How does a small antibody domain get a grip on a surface where charged, polar and greasy side chains lie side by side, some on helices and some on loops? That is the problem posed by our site on methylated-DNA--[protein]-cysteine S-methyltransferase, a DNA repair protein. Every polar group that a binder covers gives up water, and something has to repay that cost.

Here is the target: MPVAIFQKAVWEATKQVPRGKVTTYAAIAKFIGRPRAARAVGNALNKNPYSPKVPCHRVVKSNGSLGGFAGGARKKKQFLEREGVKIRNNKVIDFGEKILNII

And here is the starting binder, a nanobody: DVQLVESGGGLVQPGGSLRLSCAASGFTFSDYIMGWFRQAPGKEREFIGSISTGGGKAFYAVSEKGRFTISRDNSKNTLYLQMNSLRPEDTAVYYCAAHSLLSSSPDWEYWGQGTLVTVSS

Modelled complex:
């Protein structure tokens, strides 16, 4: 899969995640048909252009920890908490209720 | 102007099926991620699922447990929700929503007015 197509697929999948919910790097990778590419998903989210704006803050690690964010972990926490997703000790509270399933 | 108009709601027996439609106008439908939400009386709006611009990939909320299927027909500017094995707890107003890949906002831009689904014996 060409890099530009991979990056667009990651951004499109991420835009599907609504306010108040999260998904994981691994779930995005699985969703786009590249289940072993979670690290590359993280890289694509870091390279997100200023337009369109992709809600990268809604993508976290599989264990519920925040992971990286271009604006830093503090800003990622602020964005999530503004949306009703509480963070304690760098992890999503009630992660099982906040995470989306891939079917 | 942008319009999203849901239809297909109504009264259905438990265990029944319904197919909802959302007719879109006023924008290039194929450029938008589409989604379904619902709101039951006294509850917050709940995400059901979303579908990619091309219609090949979808996310679903855990609560629907595989009973719902989202699809779209870009040639007809229409989004669909197939609901099977309906239960009384599925009673809600169902909304379609649109989100542009080009939008500067992470929030969904356009919303329909909703269609009521009542599941009752």
């Amino acid at each position: 899969m060409p890099v530009a197509i991979f990056q667009k697929a990651v951004w499109e999948a991420t835009k599907q995640v609504p306010r108040g919910k999260v998904t994981t790097y691994a779930a995005i990778a699985k969703f786009i048909g590249r289940p072993r590419a979670a690290r590359a998903v993280g890289n694509a989210l870091n390279k997100n252009p200023y337009s369109p704006k992709v809600p990268c803050h809604r993508v976290v690690k599989s264990n519920g920890s925040l992971g990286g964010f271009a604006g830093g972990a503090r800003k990622k926490k602020q964005f999530l908490e503004r949306e009703g997703v509480k963070i304690r000790n760098n992890k999503v509270i009630d992660f099982g209720e906040k995470i989306l399933n891939i079917i | 102007d942008v319009q999203l108009v849901e239809s297909g709601g109504g009264l259905v027996q438990p265990g029944g099926s319904l197919r909802l439609s959302c007719a879109a106008s006023g924008f290039t439908f194929s450029d938008y991620i589409m989604g379904w939400f619902r709101q039951a009386p006294g509850k917050e709006r709940e995400f059901i699922g979303s579908i990619s611009t091309g219609g090949g990939k979808a996310f679903y909320a855990v609560s629907e447990k595989g009973r719902f299927t989202i699809s779209r027909d870009n040639s007809k500017n229409t989004l669909y929700l197939q609901m099977n094995s309906l239960r009384p707890e599925d009673t809600a107003v169902y909304y379609c929503a649109a989100h542009s890949l080009l939008s500067s906002s992470p929030d969904w831009e356009y919303w329909g007015q909703g269609t009521l689904v009542t599941v009752s014996s």

Residues are numbered sequentially along each chain, without an antibody numbering scheme. All the structures and binding effects we discuss are computed, and only experiments could confirm them.

At the outset, the binder's CDR1 and CDR2 loops lie against the target helix carrying E12, K15 and Q16. Its framework covers target P18, and CDR3 reaches target P55, R19 and R58. Each mutant is built on, and compared with, the best design so far, which I call the parent sequence.

We begin in CDR3 with S103->G + P106->W. S103 only grazes target K15, P52 and K53, while P106 rests on target P55. This mutant is predicted to bind much more tightly, and it becomes the parent sequence. W106 spreads across target K53, V54, P55, H57 and F79, and its backbone hydrogen-bonds to target R58. G103 makes little contact. The broad indole ring is the likely source of the gain, although the two mutations are not tested apart.

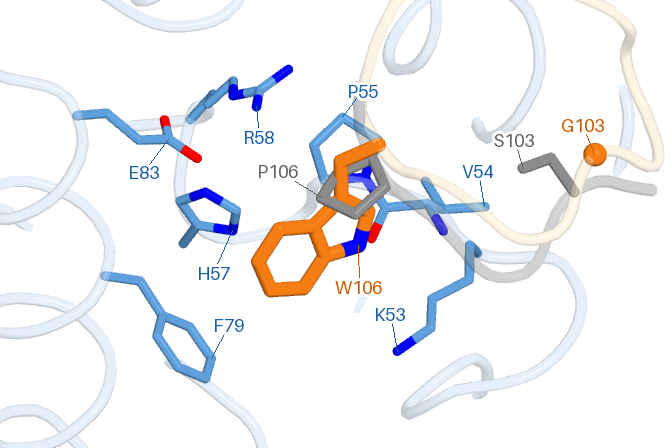
S103->G + P106->W, with old side chains in gray, new ones in orange, and target residues including K53, P55, H57 and F79 in blue. Here and below, any dashes link polar atoms that lie close in one sampled model; the discussion ignores those that don't recur across predictions.

Now take S50->A + D107->Y. In CDR2, S50 hydrogen-bonds to both the side chain and backbone of target Q16; in CDR3, D107 forms salt bridges with target R19 and R58. The calculation strongly disfavors the pair, and we keep the parent sequence. No reliable bound structure emerges, so we can only infer that losing the hydroxyl, the negative charge or both is costly.

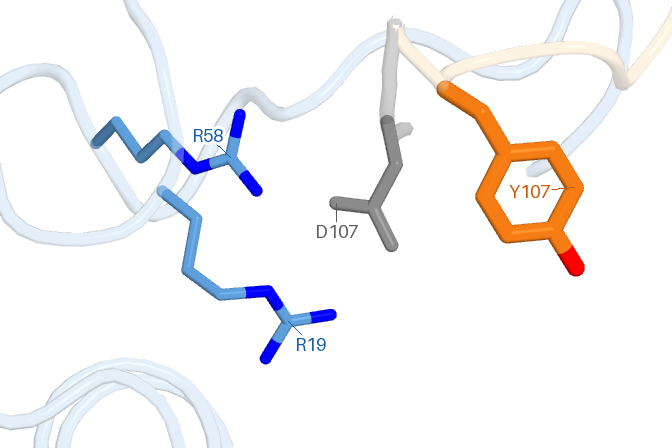
D107->Y beside target R19 and R58, with the mutant laid onto the earlier design's pose.

Next is L102->S + S104->Q, at CDR3 positions that just brush target P52 and K53, respectively. The predicted effect is positive, and both mutations are carried forward. S102 remains peripheral, Q104 hydrogen-bonds to target S51, and binder W108 settles against target Q16. Glutamine's longer reach may help, as may replacing a little-used leucine with a residue comfortable in water.

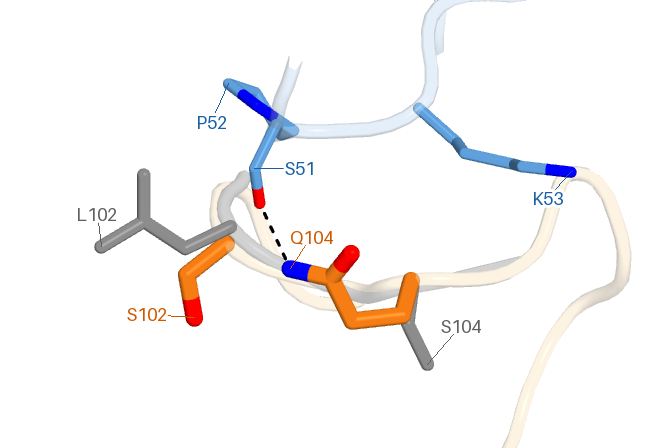
L102->S + S104->Q near target S51, P52 and K53.

What about S52->R + W106->E? S52, in CDR2, sits at the fringe of target E12 and Q16, and W106 covers the patch around target P55 and F79. The result is a large predicted loss, so neither mutation stays. R52 does hydrogen-bond to target Q16 and touch target F31 and I103, but E106 leaves the patch altogether. Exchanging a large ring for a carboxylate, which is expensive to bury, probably does the damage, though the arginine may share the blame.

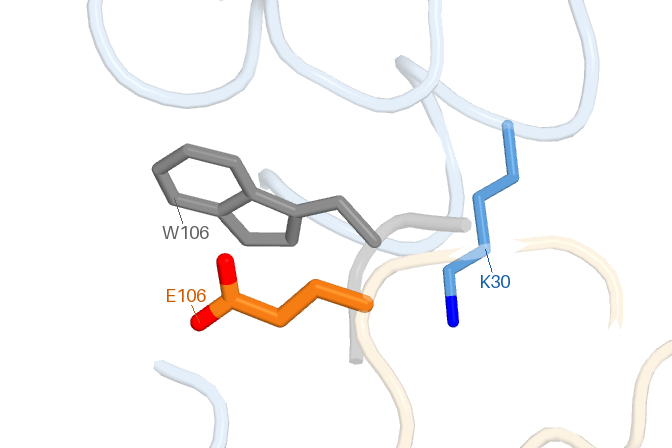
W106->E with target K30, the old binder laid onto the new pose.

K57->R changes a CDR2 lysine that leans on target F31 and hydrogen-bonds to its backbone. The mutation is predicted to be neutral, and the parent sequence stands. Arginine preserves both interactions and also reaches target I32. Apparently either long, positive side chain can do this job.

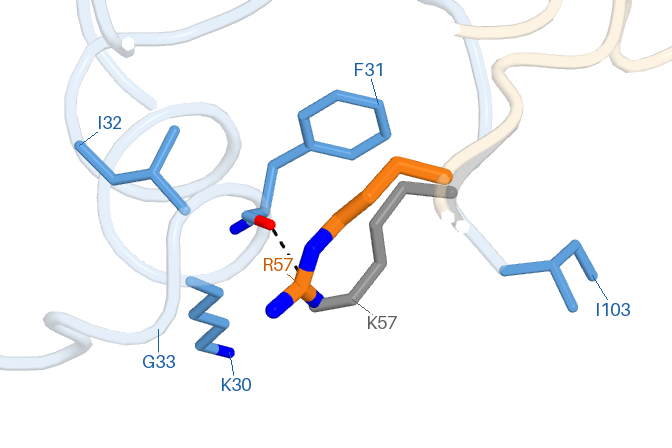
K57->R near target K30, F31, I32, G33 and I103.

Staying in CDR2, we have T53->R. The threonine lies against target E12, hydrogen-bonding to it through both backbone and side chain. Predicted binding is essentially unchanged, so threonine remains. R53 keeps the backbone bond and forms a salt bridge with target E12. A charge pair sounds attractive, but here it replaces an existing hydrogen bond and must restrain a flexible side chain, which may make it an even trade.

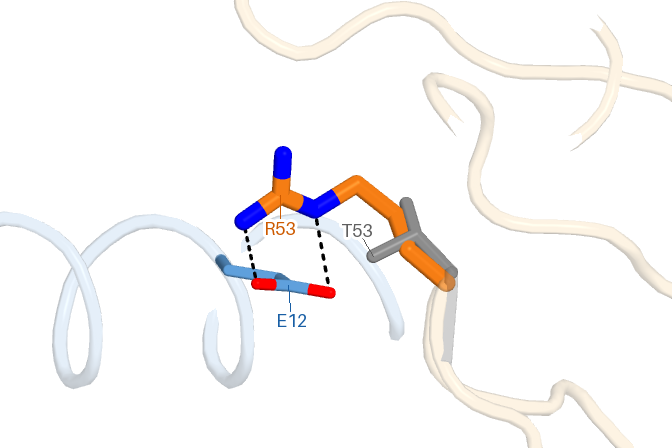
T53->R beside target E12.

In CDR3, H99->W replaces a histidine that rests against target K15. This is predicted to be strongly deleterious, and it is dropped. W99 keeps that contact and adds target P55. Elsewhere, however, binder I33 loses target E12, binder F37 loses target P18, and binder S50 loses a hydrogen bond to target Q16. The larger ring seems to win its local contact by disturbing the wider fit.

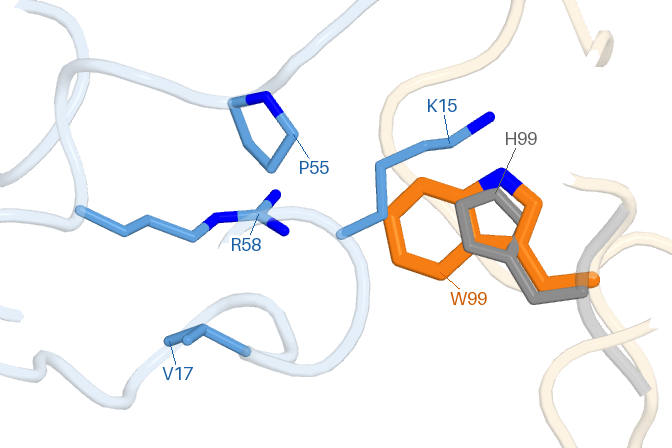
H99->W among target K15, V17, P55 and R58.

H99->V puts a smaller, branched residue in place of that same histidine against target K15. The mutant is predicted to bind more weakly, so histidine stays. Valine still touches target K15, and other CDR3 residues gain contacts, but a backbone hydrogen bond between binder A58 and target I103 disappears. The contacts alone do not settle the cause; histidine's intermediate size or its polarity may suit this spot better than either replacement.

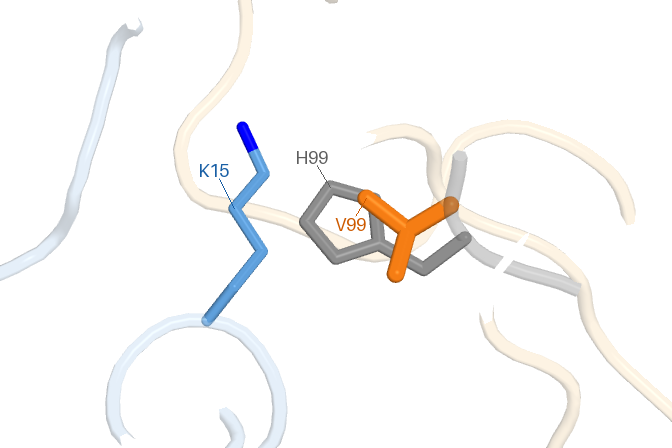
H99->V beside target K15.

F59->Y adds a hydroxyl to a CDR2 ring that sits among target Q16, F31, L100 and I102. The calculation favors it, and it joins the parent sequence. Tyrosine retains those neighbors, adds target A13, V17 and T23, and hydrogen-bonds to the A13 backbone. Nearby hydrogen bonds to target Q16 also rearrange. The likely advantage is that the ring keeps its nonpolar surroundings while the hydroxyl finds a partner.

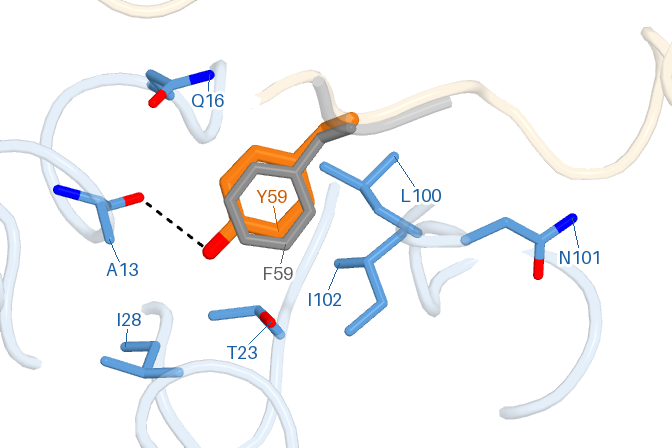
F59->Y among target residues including A13, Q16, T23, L100 and I102.

Consider S52->Q + G103->V. S52 has only glancing contact with target E12 and Q16, while G103 by now shares a backbone hydrogen bond with target K53. The predicted effect is strongly negative, and the pair is set aside. The mutant cannot be placed on the target with confidence. Valine may resist a loop shape that glycine allows, or glutamine may crowd the helix; we cannot tell which.

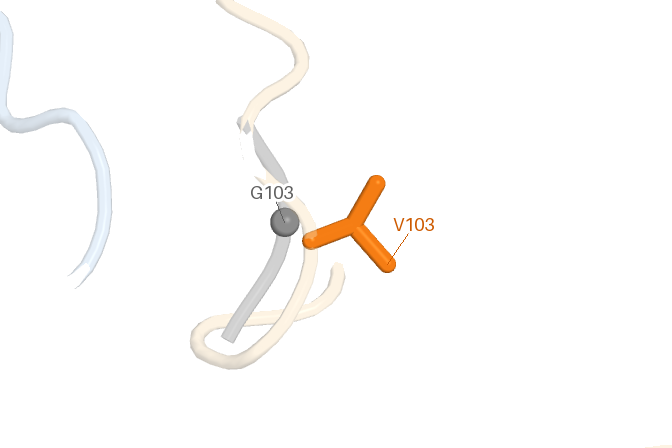
G103->V laid onto the earlier design's pose, with no target residue close enough to draw.

S52->Y + K57->M + A58->F makes CDR2 more hydrophobic. S52 and A58 touch the target only lightly, whereas K57 hydrogen-bonds to target Q16 through its backbone and to the target F31 backbone through its side chain. This mutant is predicted to bind far more weakly and is not kept. There is no trustworthy complex to inspect. Methionine cannot donate lysine's side-chain hydrogen bond, and the new rings may simply lack room.

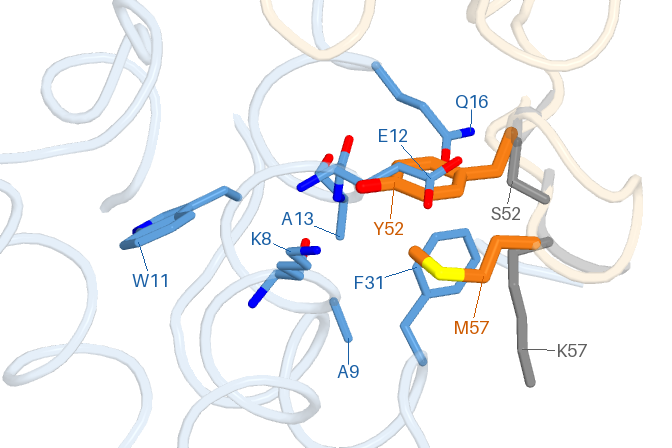
S52->Y + K57->M laid onto the earlier design's pose, near target residues including E12, A13, Q16 and F31.

Now we come to K57->R + S100->D + W108->F. K57 holds target Q16 and F31 as before; in CDR3, the S100 backbone hydrogen-bonds to target K15, and W108 lies against target Q16. The combination is predicted to be beneficial, and all three enter the parent sequence. R57 adds target I32, D100 keeps the backbone bond, F108 merely skims target P18, and binder D107 gains contact with target R19. Since K57->R was neutral on an earlier parent, the gain may come from the other mutations or from the combination. Aspartate could complement the positive charge of target K15, but no salt bridge is modelled there.

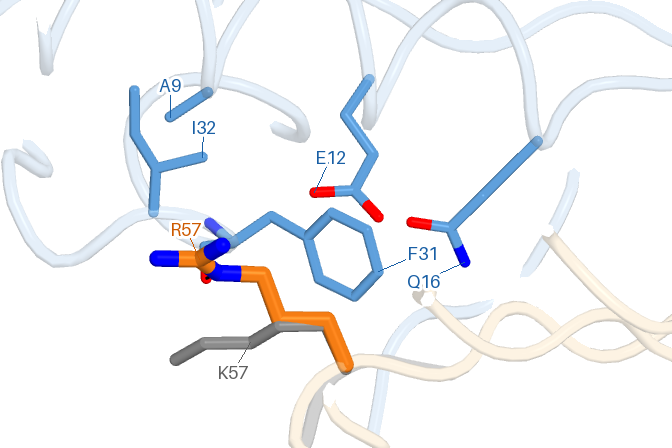
K57->R near target A9, E12, Q16, F31 and I32.

D107->Y, by itself, replaces the CDR3 aspartate that pairs with target R19 and R58. It brings a large predicted loss, and aspartate is retained. The calculation finds no convincing binding arrangement. This time the mutation is isolated, which supports the inference that these arginines need a compact, negative partner that tyrosine cannot supply.

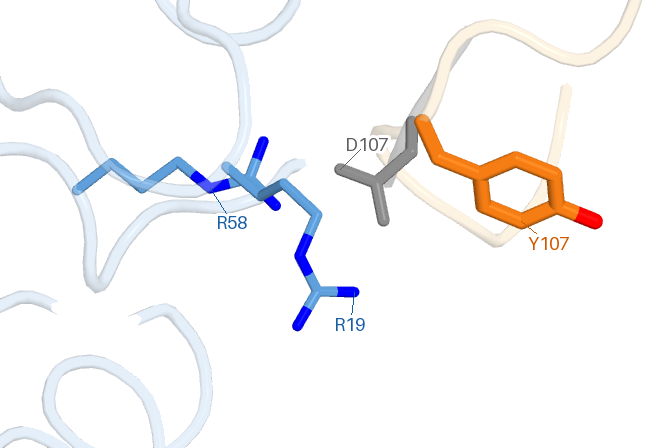
D107->Y superimposed on the earlier design's pose, next to target R19 and R58.

Back in CDR2, we have T53->R + A58->F + Y59->N. T53 hydrogen-bonds to target E12, A58 lies lightly against the target's C-terminal stretch, and Y59 fills its niche, now hydrogen-bonding to both target A13 and T23. The mutant is strongly disfavored by the calculation and is discarded. Its placement is too uncertain to read contacts from. Because T53->R alone was neutral earlier, suspicion falls on losing the ring at binder position 59 or adding one at 58.

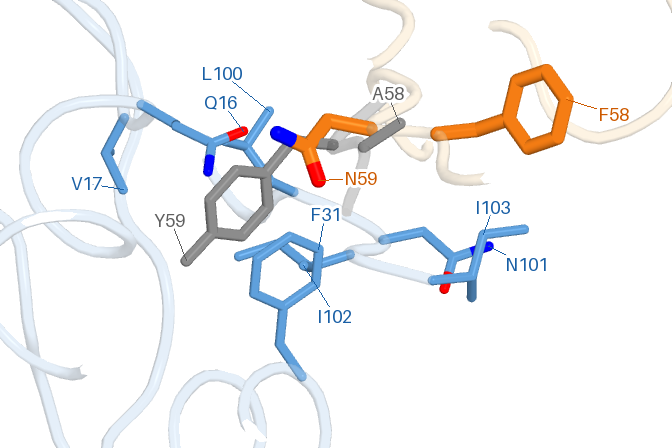
A58->F + Y59->N near target residues including Q16, F31, L100 and I103.

A58->G + H99->W trims that lightly engaged alanine and enlarges the histidine lying on target K15. The predicted effect is negative, leaving the parent sequence in place. G58 makes a backbone hydrogen bond with target I103, and W99 contacts target K15, Q16, V17 and P55. But binder D107 loses its salt bridge to target R58, and binder R57 loses its hold on target Q16 and I32. As before, tryptophan here may unsettle interactions worth more than those it adds.

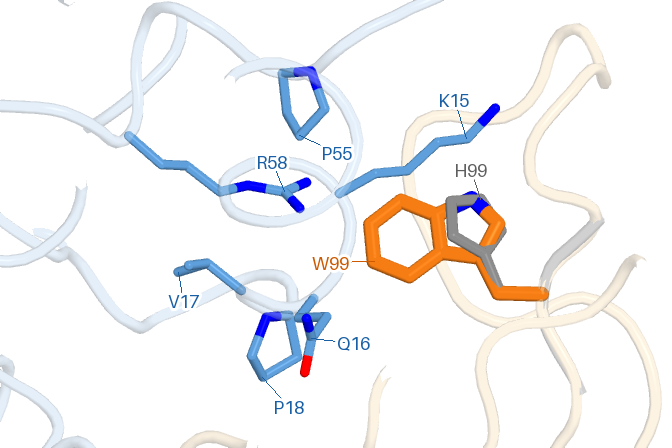
H99->W among target K15, Q16, V17, P18, P55 and R58.

W106->Y exchanges the CDR3 ring that covers target K53, V54, P55, H57 and F79 for a smaller one. It is predicted to be neutral, and tryptophan stays. Tyrosine no longer reaches target F79, but it keeps the rest of the patch and the backbone hydrogen bond to target R58. This suggests that an aromatic face matters more than the indole itself.

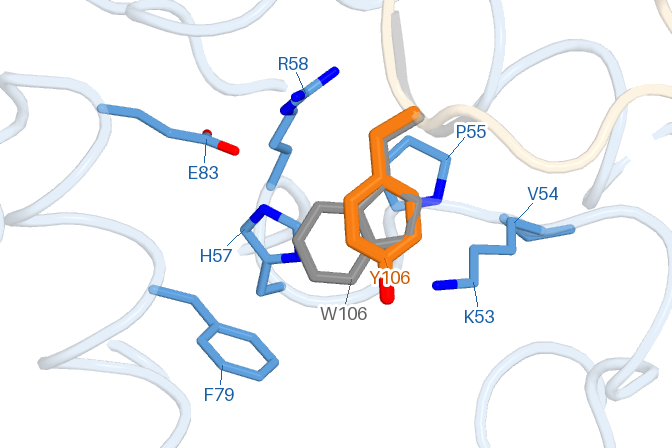
W106->Y against target residues including K53, P55, H57, R58 and F79.

The best design overall therefore carries K57->R + F59->Y + S100->D + L102->S + S103->G + S104->Q + P106->W + W108->F. It is predicted to bind much more tightly than the starting nanobody, and its interface is modelled with confidence.

Its sequence is: DVQLVESGGGLVQPGGSLRLSCAASGFTFSDYIMGWFRQAPGKEREFIGSISTGGGRAYYAVSEKGRFTISRDNSKNTLYLQMNSLRPEDTAVYYCAAHDLSGQSWDFEYWGQGTLVTVSS

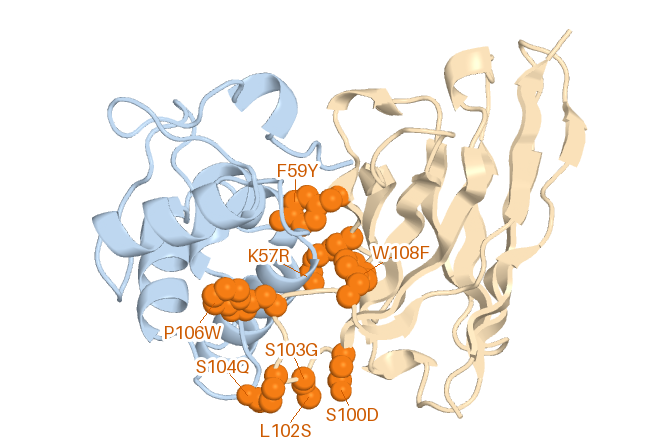
The whole final complex, with the target in pale blue, the binder in pale orange, and side chains that differ from the start as orange spheres.

So what does this target want? The predictions favor aromatic anchors supported by a well-placed negative charge. At binder position 106, tryptophan or tyrosine covers the patch around target P55. At binder position 59, tyrosine combines nonpolar contact with hydrogen bonds to target A13 and T23. At binder position 107, aspartate meets target R19 and R58.

Around those anchors, the calculations prefer histidine at binder position 99, and they accept lysine or arginine at 57 and threonine or arginine at 53. The binder's D100, S102, G103, Q104 and F108 are favored only as parts of combinations, so their individual worth is unknown.

The predictions argue against tyrosine in place of the binder's D107, and against tryptophan or valine at 99. With less certainty, because the mutations came in groups, they also warn against smaller polar residues in place of either aromatic anchor and against bulkier ones at binder positions 52, 58 and 103. A residue that makes little contact does not necessarily have room to grow.